# Editing a nanobody against toxin YoeB

The nanobody covers a face of toxin YoeB built from strands, with loops and short stretches of helix around them. Leucines and valines offer nonpolar surface there, among serines, histidines, tyrosines and charged side chains.

Target: MKITFVPNGWEDYVYWQTTDRKILKKINQLIDDITRDDPFTGIGKPEPLRHHLSGAWSRRINDEHRLVYLVSDDNLVILSARYHYDP

Starting nanobody: EVQLVESGGGLVQPGGSLTLSCAASGFTSSFDLMAWYRQAPGKKRELVAGISIDGGTFYMDSVKGRFTISRDNAKNSVYLQMNSLRAEDTAVYYCAAFLVERGRFYSYWGQGTLVTVSS

A model of the two together, with the target as the first chain:
């Protein structure tokens, strides 16, 4: 599976490289799980985003942070790997 | 208010070509990602192609080599050049734009444009 980071997603990924290696490791585990079999089932409680956020999926990094991504066949597109949606 | 308006759909014969266009209004910055989706009757909407703000592109497998996505940031527009069209490409095509901003994620969608590939 090809992995594409949009600039914001890459910025978030790099942020964790220097800030918290445990979070980076979790992100890598989520990416591995997404690319292994079914991108929409697995670890991190995968959920489709709804309403004005529709089109993307989310997985939990931890209580504060989500991995937000799109999938098109063999392409995984990482939009964000930091923060979550505040109500 | 952000609005996305698609154009360029229509009826075309197998092997033919079409160019889809989508213009965004009501937004002065560039989107993090612009994309084309499609939905055939009775099927799930699928991500056809996308182009990130830095120019990186991706395509679903069945359209690789036939479709080309491009964007014009000055016009806030995205295009899909569709060549060697097949009956299976028949669908409503939707323009989408995604904006990521500290803890907020926005998606914007056009109304769709119909592409019919038929003899």
């Amino acid at each position: 599976m090809k992995i594409t980071f949009v600039p914001n997603g890459w910025e978030d990924y790099v942020y964790w490289q220097t800030t918290d290696r445990k979070i980076l490791k979790k992100i890598n585990q989520l990416i591995d799980d997404i690319t292994r079999d079914d991108p929409f089932t697995g670890i991190g409680k995968p959920e489709p985003l709804r309403h004005h956020l529709s089109g993307a999926w989310s997985r939990r990094i931890n209580d504060e942070h989500r991995l937000v991504y799109l999938v098109s066949d063999d392409n995984l597109v990482i939009l964000s790997a930091r923060y979550h949606y505040d109500p | 208010e952000v609005q996305l308006v698609e154009s360029g759909g229509g009826l075309v014969q197998p092997g033919g070509s079409l160019t889809l266009s989508c213009a965004a209004s009501g937004f002065t910055s560039s989107f993090d990602l612009m994309a084309w989706y499609r939905q055939a009757p009775g099927k799930k909407r699928e991500l056809v192609a996308g182009i990130s703000i830095d120019g990186g592109t991706f395509y679903m497998d069945s359209v690789k080599g036939r479709f080309t996505i491009s964007r014009d940031n000055a016009k806030n527009s995205v295009y899909l050049q569709m060549n060697s069209l097949r009956a299976e490409d028949t669908a409503v095509y939707y323009c989408a734009a995604f904006l990521v901003e500290r803890g907020r994620f926005y998606s914007y969608w056009g109304q769709g444009t119909l592409v019919t590939v038929s003899s």

All structures and binding effects here are computed predictions, and experiments might show something different. Numbering runs sequentially along each chain, not by an antibody scheme, and residues belong to the binder unless marked as the target's. Each design is made from the incumbent, the best design so far, and compared with it.

## Design 1: F58N/R102L/G103Q/F105N

If the binder carries F58N/R102L/G103Q/F105N, does binding get stronger?

Prediction: No, it weakens greatly, and no reliable pose emerges.

In the incumbent, F58 in CDR2 rests on target S72, N75 and V77, while F105 in CDR3 sits among target L49, L53, A56, L79 and Y85. Trading both rings for small polar amides probably sacrifices much of that packing.

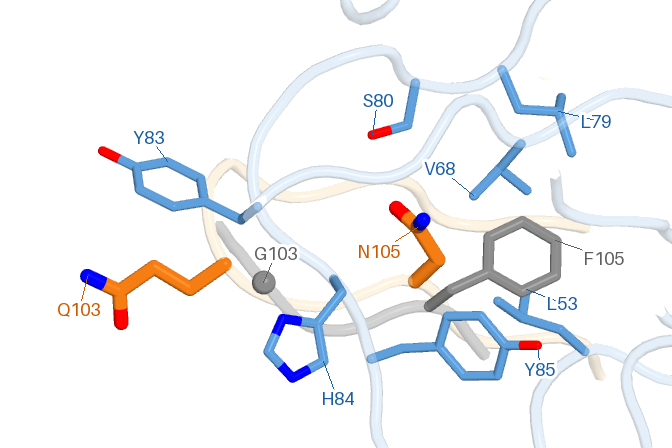
F105N and G103Q near target L53, L79 and Y85, with old side chains gray, new ones orange and target residues blue. The close-ups each come from a single predicted structure, whose polar contacts are dashed; only those that persist from model to model count as bonds in the text.

## Design 2: S52Y/Y59F/F105W/S107N

Is S52Y/Y59F/F105W/S107N worth keeping for binding?

Prediction: No, binding declines sharply.

S52 lies against target V6, and S107 hydrogen-bonds to the backbone of target H52 and S54. Enlarging both, along with F105, may crowd the interface, but the new pose is too uncertain to tell.

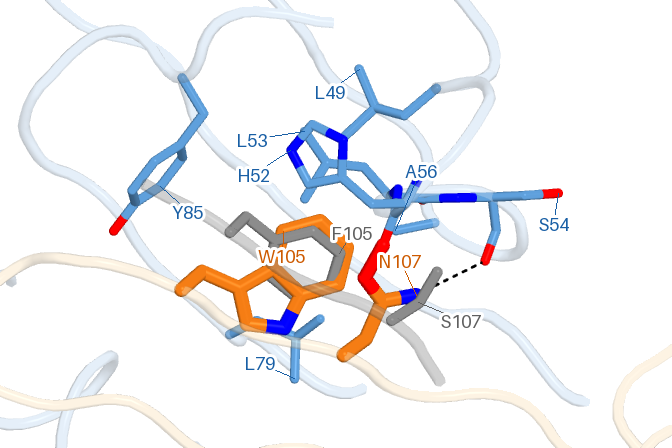
F105W and S107N beside target L49, H52, S54 and Y85.

## Design 3: I53W/V100N

Does I53W/V100N compromise binding relative to the incumbent?

Prediction: Yes, severely.

W53 keeps the contact with target P7, and N100 stays against target N8 while adding a hydrogen bond to target S80. These contacts do not explain the loss.

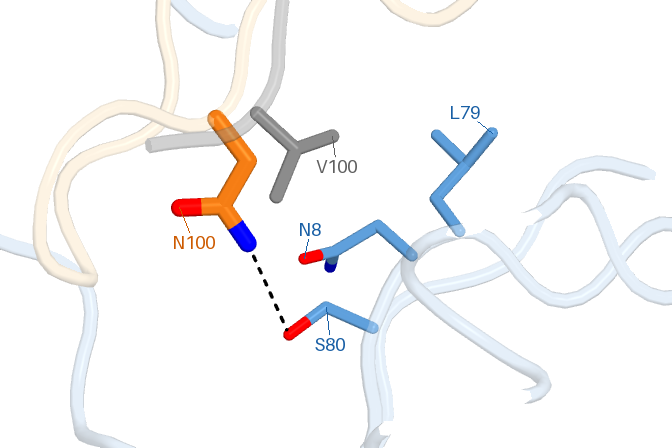
V100N with target N8, L79 and S80.

## Design 4: L33A/E101R/Y106N/S107D

With L33A/E101R/Y106N/S107D, does the binder hold the target any differently?

Prediction: Yes, it loses much of its hold.

Alanine at CDR1 position 33 hardly reaches target V6 and L79, which leucine covers, and position 106 lets go of target H52. D107 trades serine's hydrogen bonds for a salt bridge to target R50. Lost packing, also at L47 and F58, plausibly dominates.

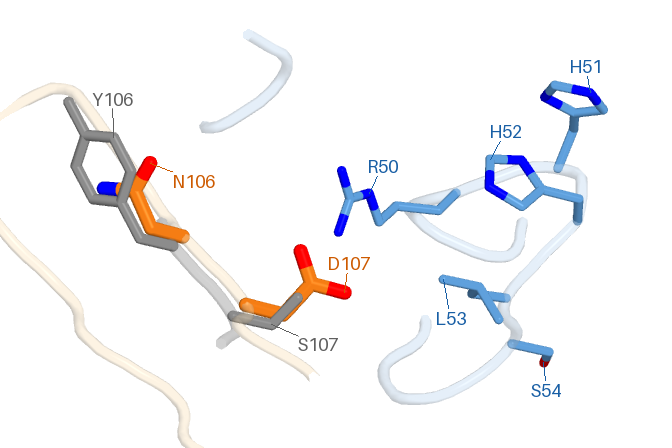
S107D and Y106N along target R50 to S54.

## Design 5: D54E/F58W/R102Y/F105R

Does carrying D54E/F58W/R102Y/F105R strengthen binding?

Prediction: No, binding is far weaker, with no dependable pose.

All four edits alter contact residues, including D54 against target P7. One suspect is R105, which brings a charge to a largely nonpolar patch.

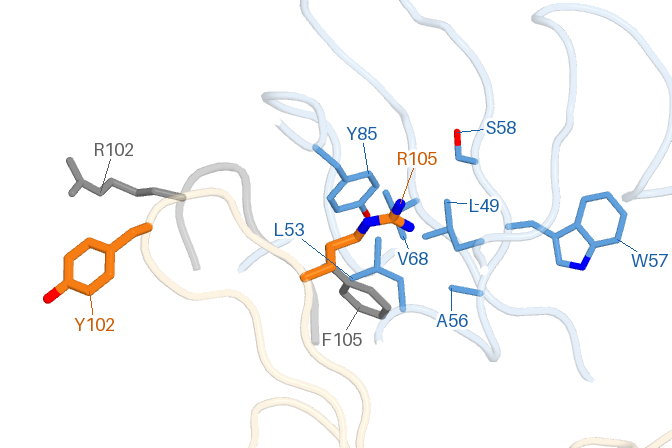
F105R and R102Y laid onto the incumbent's pose, near target L49, L53 and Y85.

## Design 6: D32T/L33F/R104L/S107L

Is D32T/L33F/R104L/S107L worth adopting?

Prediction: No, binding falls steeply, and the binder cannot be placed with confidence.

D32 and R104 only graze the target, so the other edits seem likelier causes. Phenylalanine may fit poorly against target V6 and L79, and L107 lacks serine's hydrogen-bonding hydroxyl.

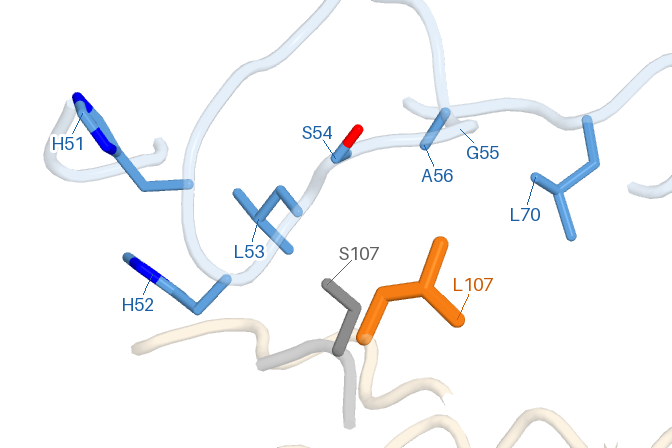
S107L beside target H52, L53 and S54.

## Design 7: L33M/F58V/G103L/F105Y

Does L33M/F58V/G103L/F105Y compromise binding?

Prediction: Yes, heavily, leaving no trustworthy pose.

Three nonpolar contact residues change shape or polarity at once. Leucine also adds bulk where G103 skims target Y83, H84 and Y85. Any of these could spoil the fit.

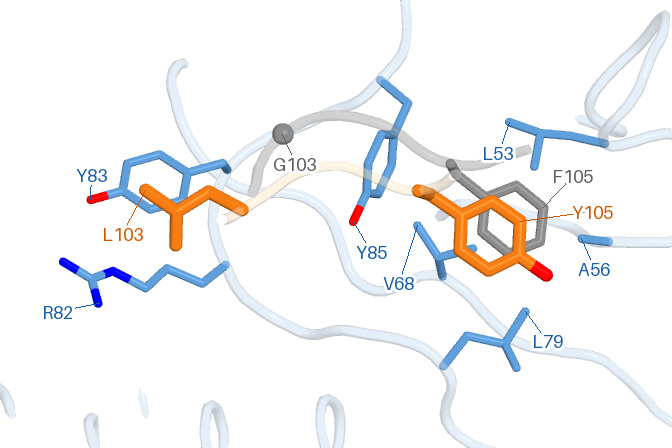
F105Y and G103L near target L53, L79, Y83 and Y85.

## Design 8: I53K/G56I/E101R/S107D

Does swapping in I53K/G56I/E101R/S107D change the binder's hold?

Prediction: Yes, it holds far less well.

K53 scarcely meets target P7, where isoleucine packs, while D107 hydrogen-bonds to target H52. The binder shifts, gaining contacts through Y37 and F98 but parting L33 from target V6 and L47 from target L70. That exchange appears costly.

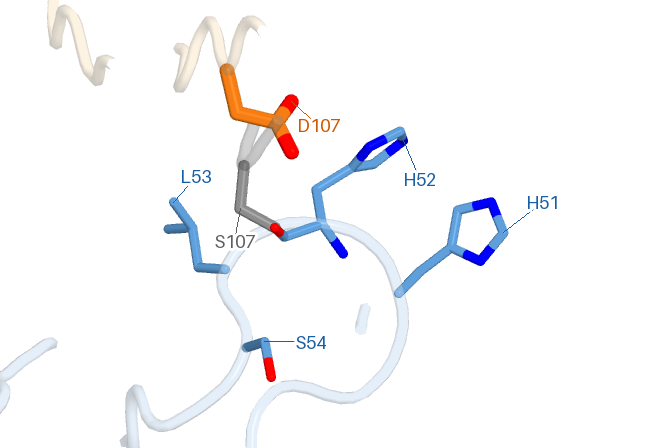
S107D with target H51 to S54.

## Design 9: S30D/S107D

If the binder carries S30D/S107D, does binding get stronger?

Prediction: Yes, it does, and this design becomes the incumbent.

Neither aspartate makes a lasting contact. Elsewhere, Y37 and F98 settle against target S54, Y37 hydrogen-bonds to its backbone, and K64 moves away from the like charge of target K2, although L33 and F105 lose some packing. The benefit may therefore be indirect. S107D also appears in designs 4 and 8, so its companion edits evidently matter.

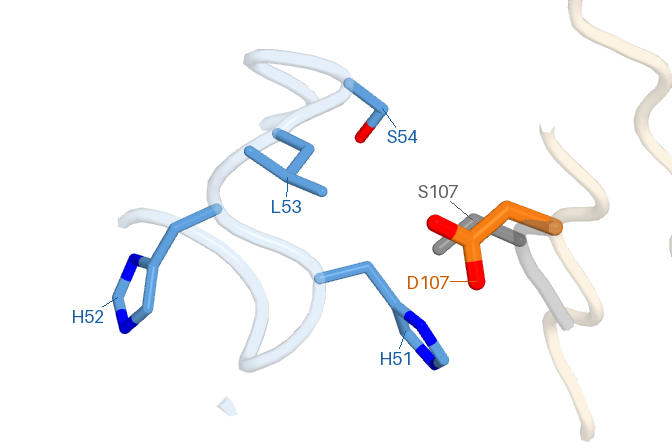
S107D next to target H51, H52, L53 and S54.

## Design 10: E101R/F105L

Is E101R/F105L worth keeping?

Prediction: No, binding declines greatly.

L105 keeps target Y85 but leaves target L49, S54 and L79 for target H52 and L53, while R101 only brushes the surface. The pose shifts and L47 loses its backbone hydrogen bond to target S72, which may contribute to the decline.

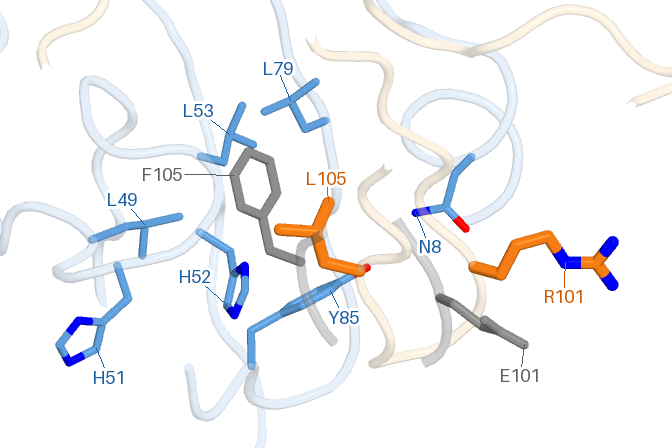
F105L and E101R among target N8, L49, H52, L53 and Y85.

## Design 11: S52A/G56S/F98Y/F105L

Does S52A/G56S/F98Y/F105L compromise binding?

Prediction: No, it is an improvement, and all four edits carry forward.

Y98, a ring with an added hydroxyl, lies against target L70 and hydrogen-bonds to the backbone of target S54, as Y37 releases it. L105 meets target L49 and R50, forming a backbone hydrogen bond with the latter. A52 stays on target V6, S56 grazes target T4, and framework R45 engages target L53.

Y98 plausibly helps by serving both polar and nonpolar neighbors, though no design isolates it. The contrast with design 10 suggests that F105L depends on its setting.

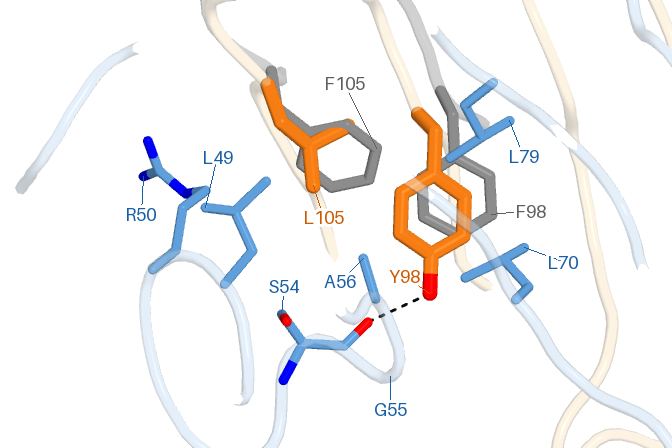
F105L and F98Y with target L49, R50, S54 and L70.

## Design 12: V100S/R102I/Y106E/D107I

With V100S/R102I/Y106E/D107I, does the binder hold on any differently?

Prediction: Yes, its hold is much weaker.

In the current incumbent, D107 forms a salt bridge with target R50 and a hydrogen bond with target H51. Isoleucine loses both. New hydrogen bonds, from its backbone to target H52 and from S100 to target N8, apparently cannot offset the combined changes.

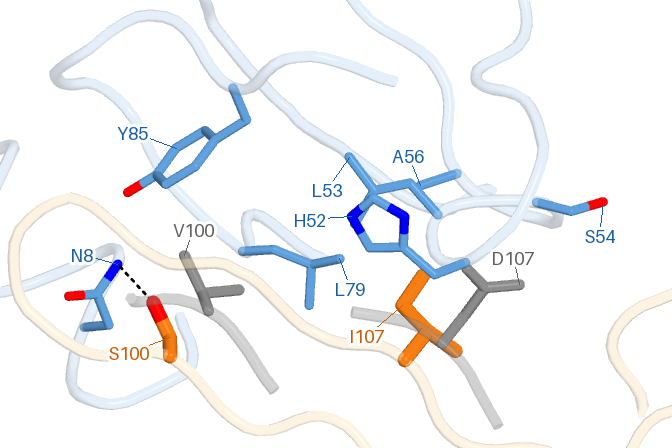
D107I and V100S near target N8, H52 and L53.

## Design 13: E101R/R104E

Does carrying E101R/R104E strengthen binding?

Prediction: Yes, and the pair joins the incumbent.

R104 rests on target Y85 but lies close to the positive charge of target R50. Glutamate removes that pairing and only skims target Y85, which L105 now contacts. Since R101 has no stable partner and net charge is unchanged, relief of local repulsion is a reasonable explanation.

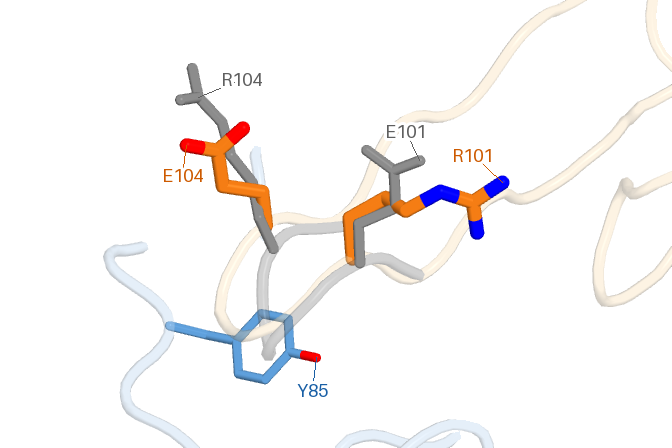
R104E and E101R with target Y85.

## Design 14: D32T/F58N/Y98A/L105N

Is D32T/F58N/Y98A/L105N worth adopting?

Prediction: No, binding drops sharply, and the pose is unresolved.

The edits remove the rings that cover target V77 and L70 and make the side chain beside target L49 polar. This probably strips away too much nonpolar contact.

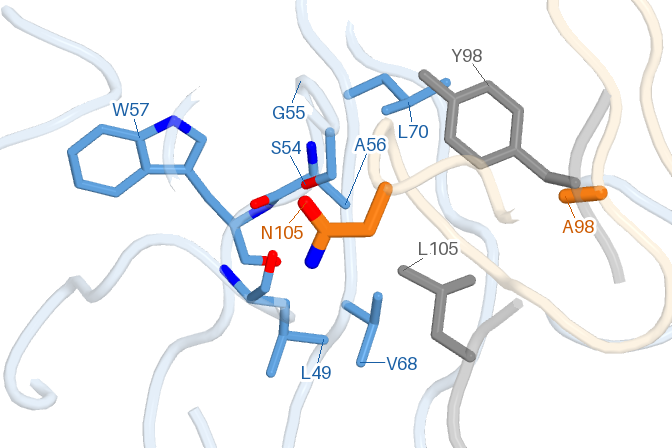
L105N and Y98A laid onto the incumbent's pose, near target L49, S54 and L70.

## Design 15: Y59D/L105F

Does Y59D/L105F compromise binding?

Prediction: No, it roughly matches the incumbent, which stays.

Position 59 keeps its backbone hydrogen bond to target N75. F105 retains leucine's contacts and adds target S54, A56 and V68, while V100 loses target N8. Broader contact brings no evident net gain.

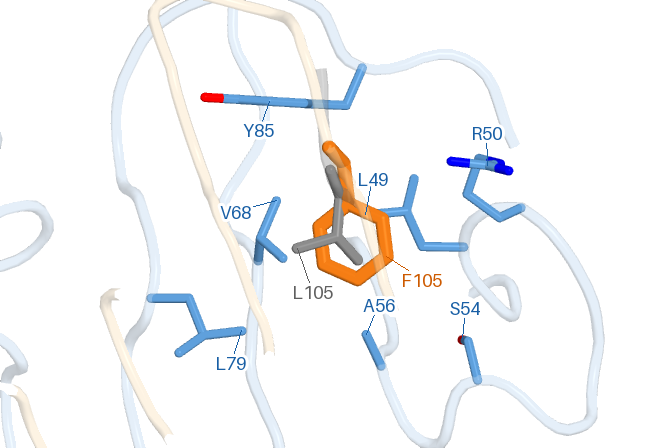
L105F among target L49, R50, A56, V68 and Y85.

## Design 16: I53L/R102F

Does swapping in I53L/R102F change the binder's hold?

Prediction: Yes, it loosens greatly.

Position 53 still meets target P7. F102 touches target Y83 but cannot make arginine's hydrogen bond to it, and L105 loses its contacts with target R50. Arginine may thus help seat CDR3, although I53L could share responsibility.

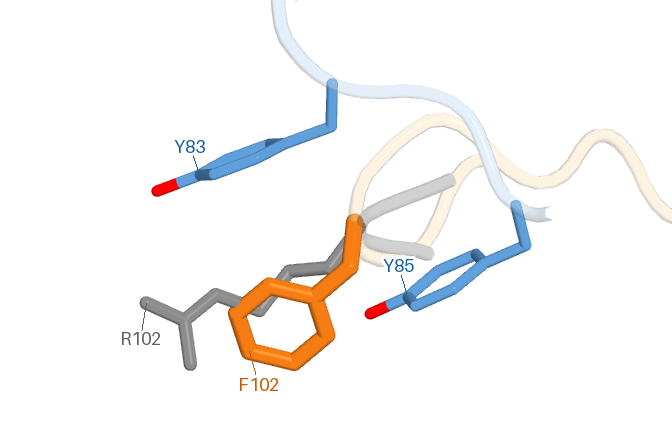
R102F beside target Y83 and Y85.

## Design 17: D54I/V100L/R102F/G103A

If the binder carries D54I/V100L/R102F/G103A, does binding get stronger?

Prediction: No, it is far weaker, with no convincing pose.

The arginine that hydrogen-bonds to target Y83 is removed again, and larger residues at 100 and 103 may crowd the surface near target Y85.

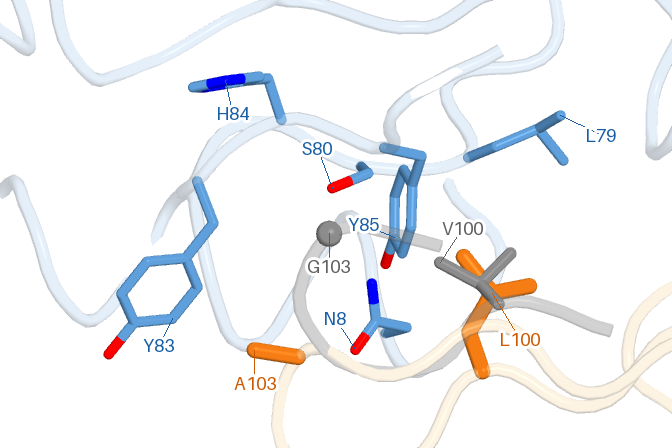
V100L and G103A near target N8, Y83 and Y85.

## The resulting nanobody

Design 13 is the overall best, predicted to bind far better than the start. It carries S30D/S52A/G56S/F98Y/E101R/R104E/F105L/S107D.

Final nanobody: EVQLVESGGGLVQPGGSLTLSCAASGFTSDFDLMAWYRQAPGKKRELVAGIAIDGSTFYMDSVKGRFTISRDNAKNSVYLQMNSLRAEDTAVYYCAAYLVRRGELYDYWGQGTLVTVSS

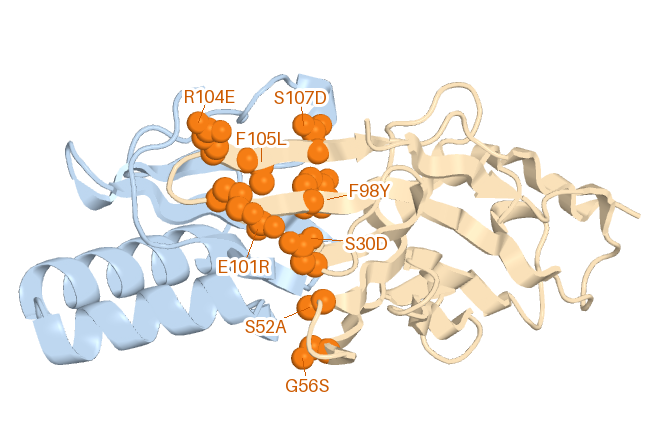
The final complex, with the target pale blue, the binder pale orange and side chains that differ from the start as orange spheres.

## What this target wants

The predictions favor keeping nonpolar packing across the strands and their edge: L33 on target V6 and L79, L47 on target L70, I53 on target P7, and F58 on target V77. Backbone hydrogen bonds at binder positions 47, 59 and 61 accompany it.

In CDR3, they favor tyrosine at 98 for target S54 and L70, valine at 100 for target N8 and Y85, arginine at 102 for target Y83, and leucine or phenylalanine at 105 for target L49. Near target R50, they favor acidic residues at 104 and 107.

They disfavor polar or oversized side chains at 105, extra bulk at 103, a positive charge beside target R50, and replacing L33, F58 or R102. Because every design combines edits, each preference remains an inference.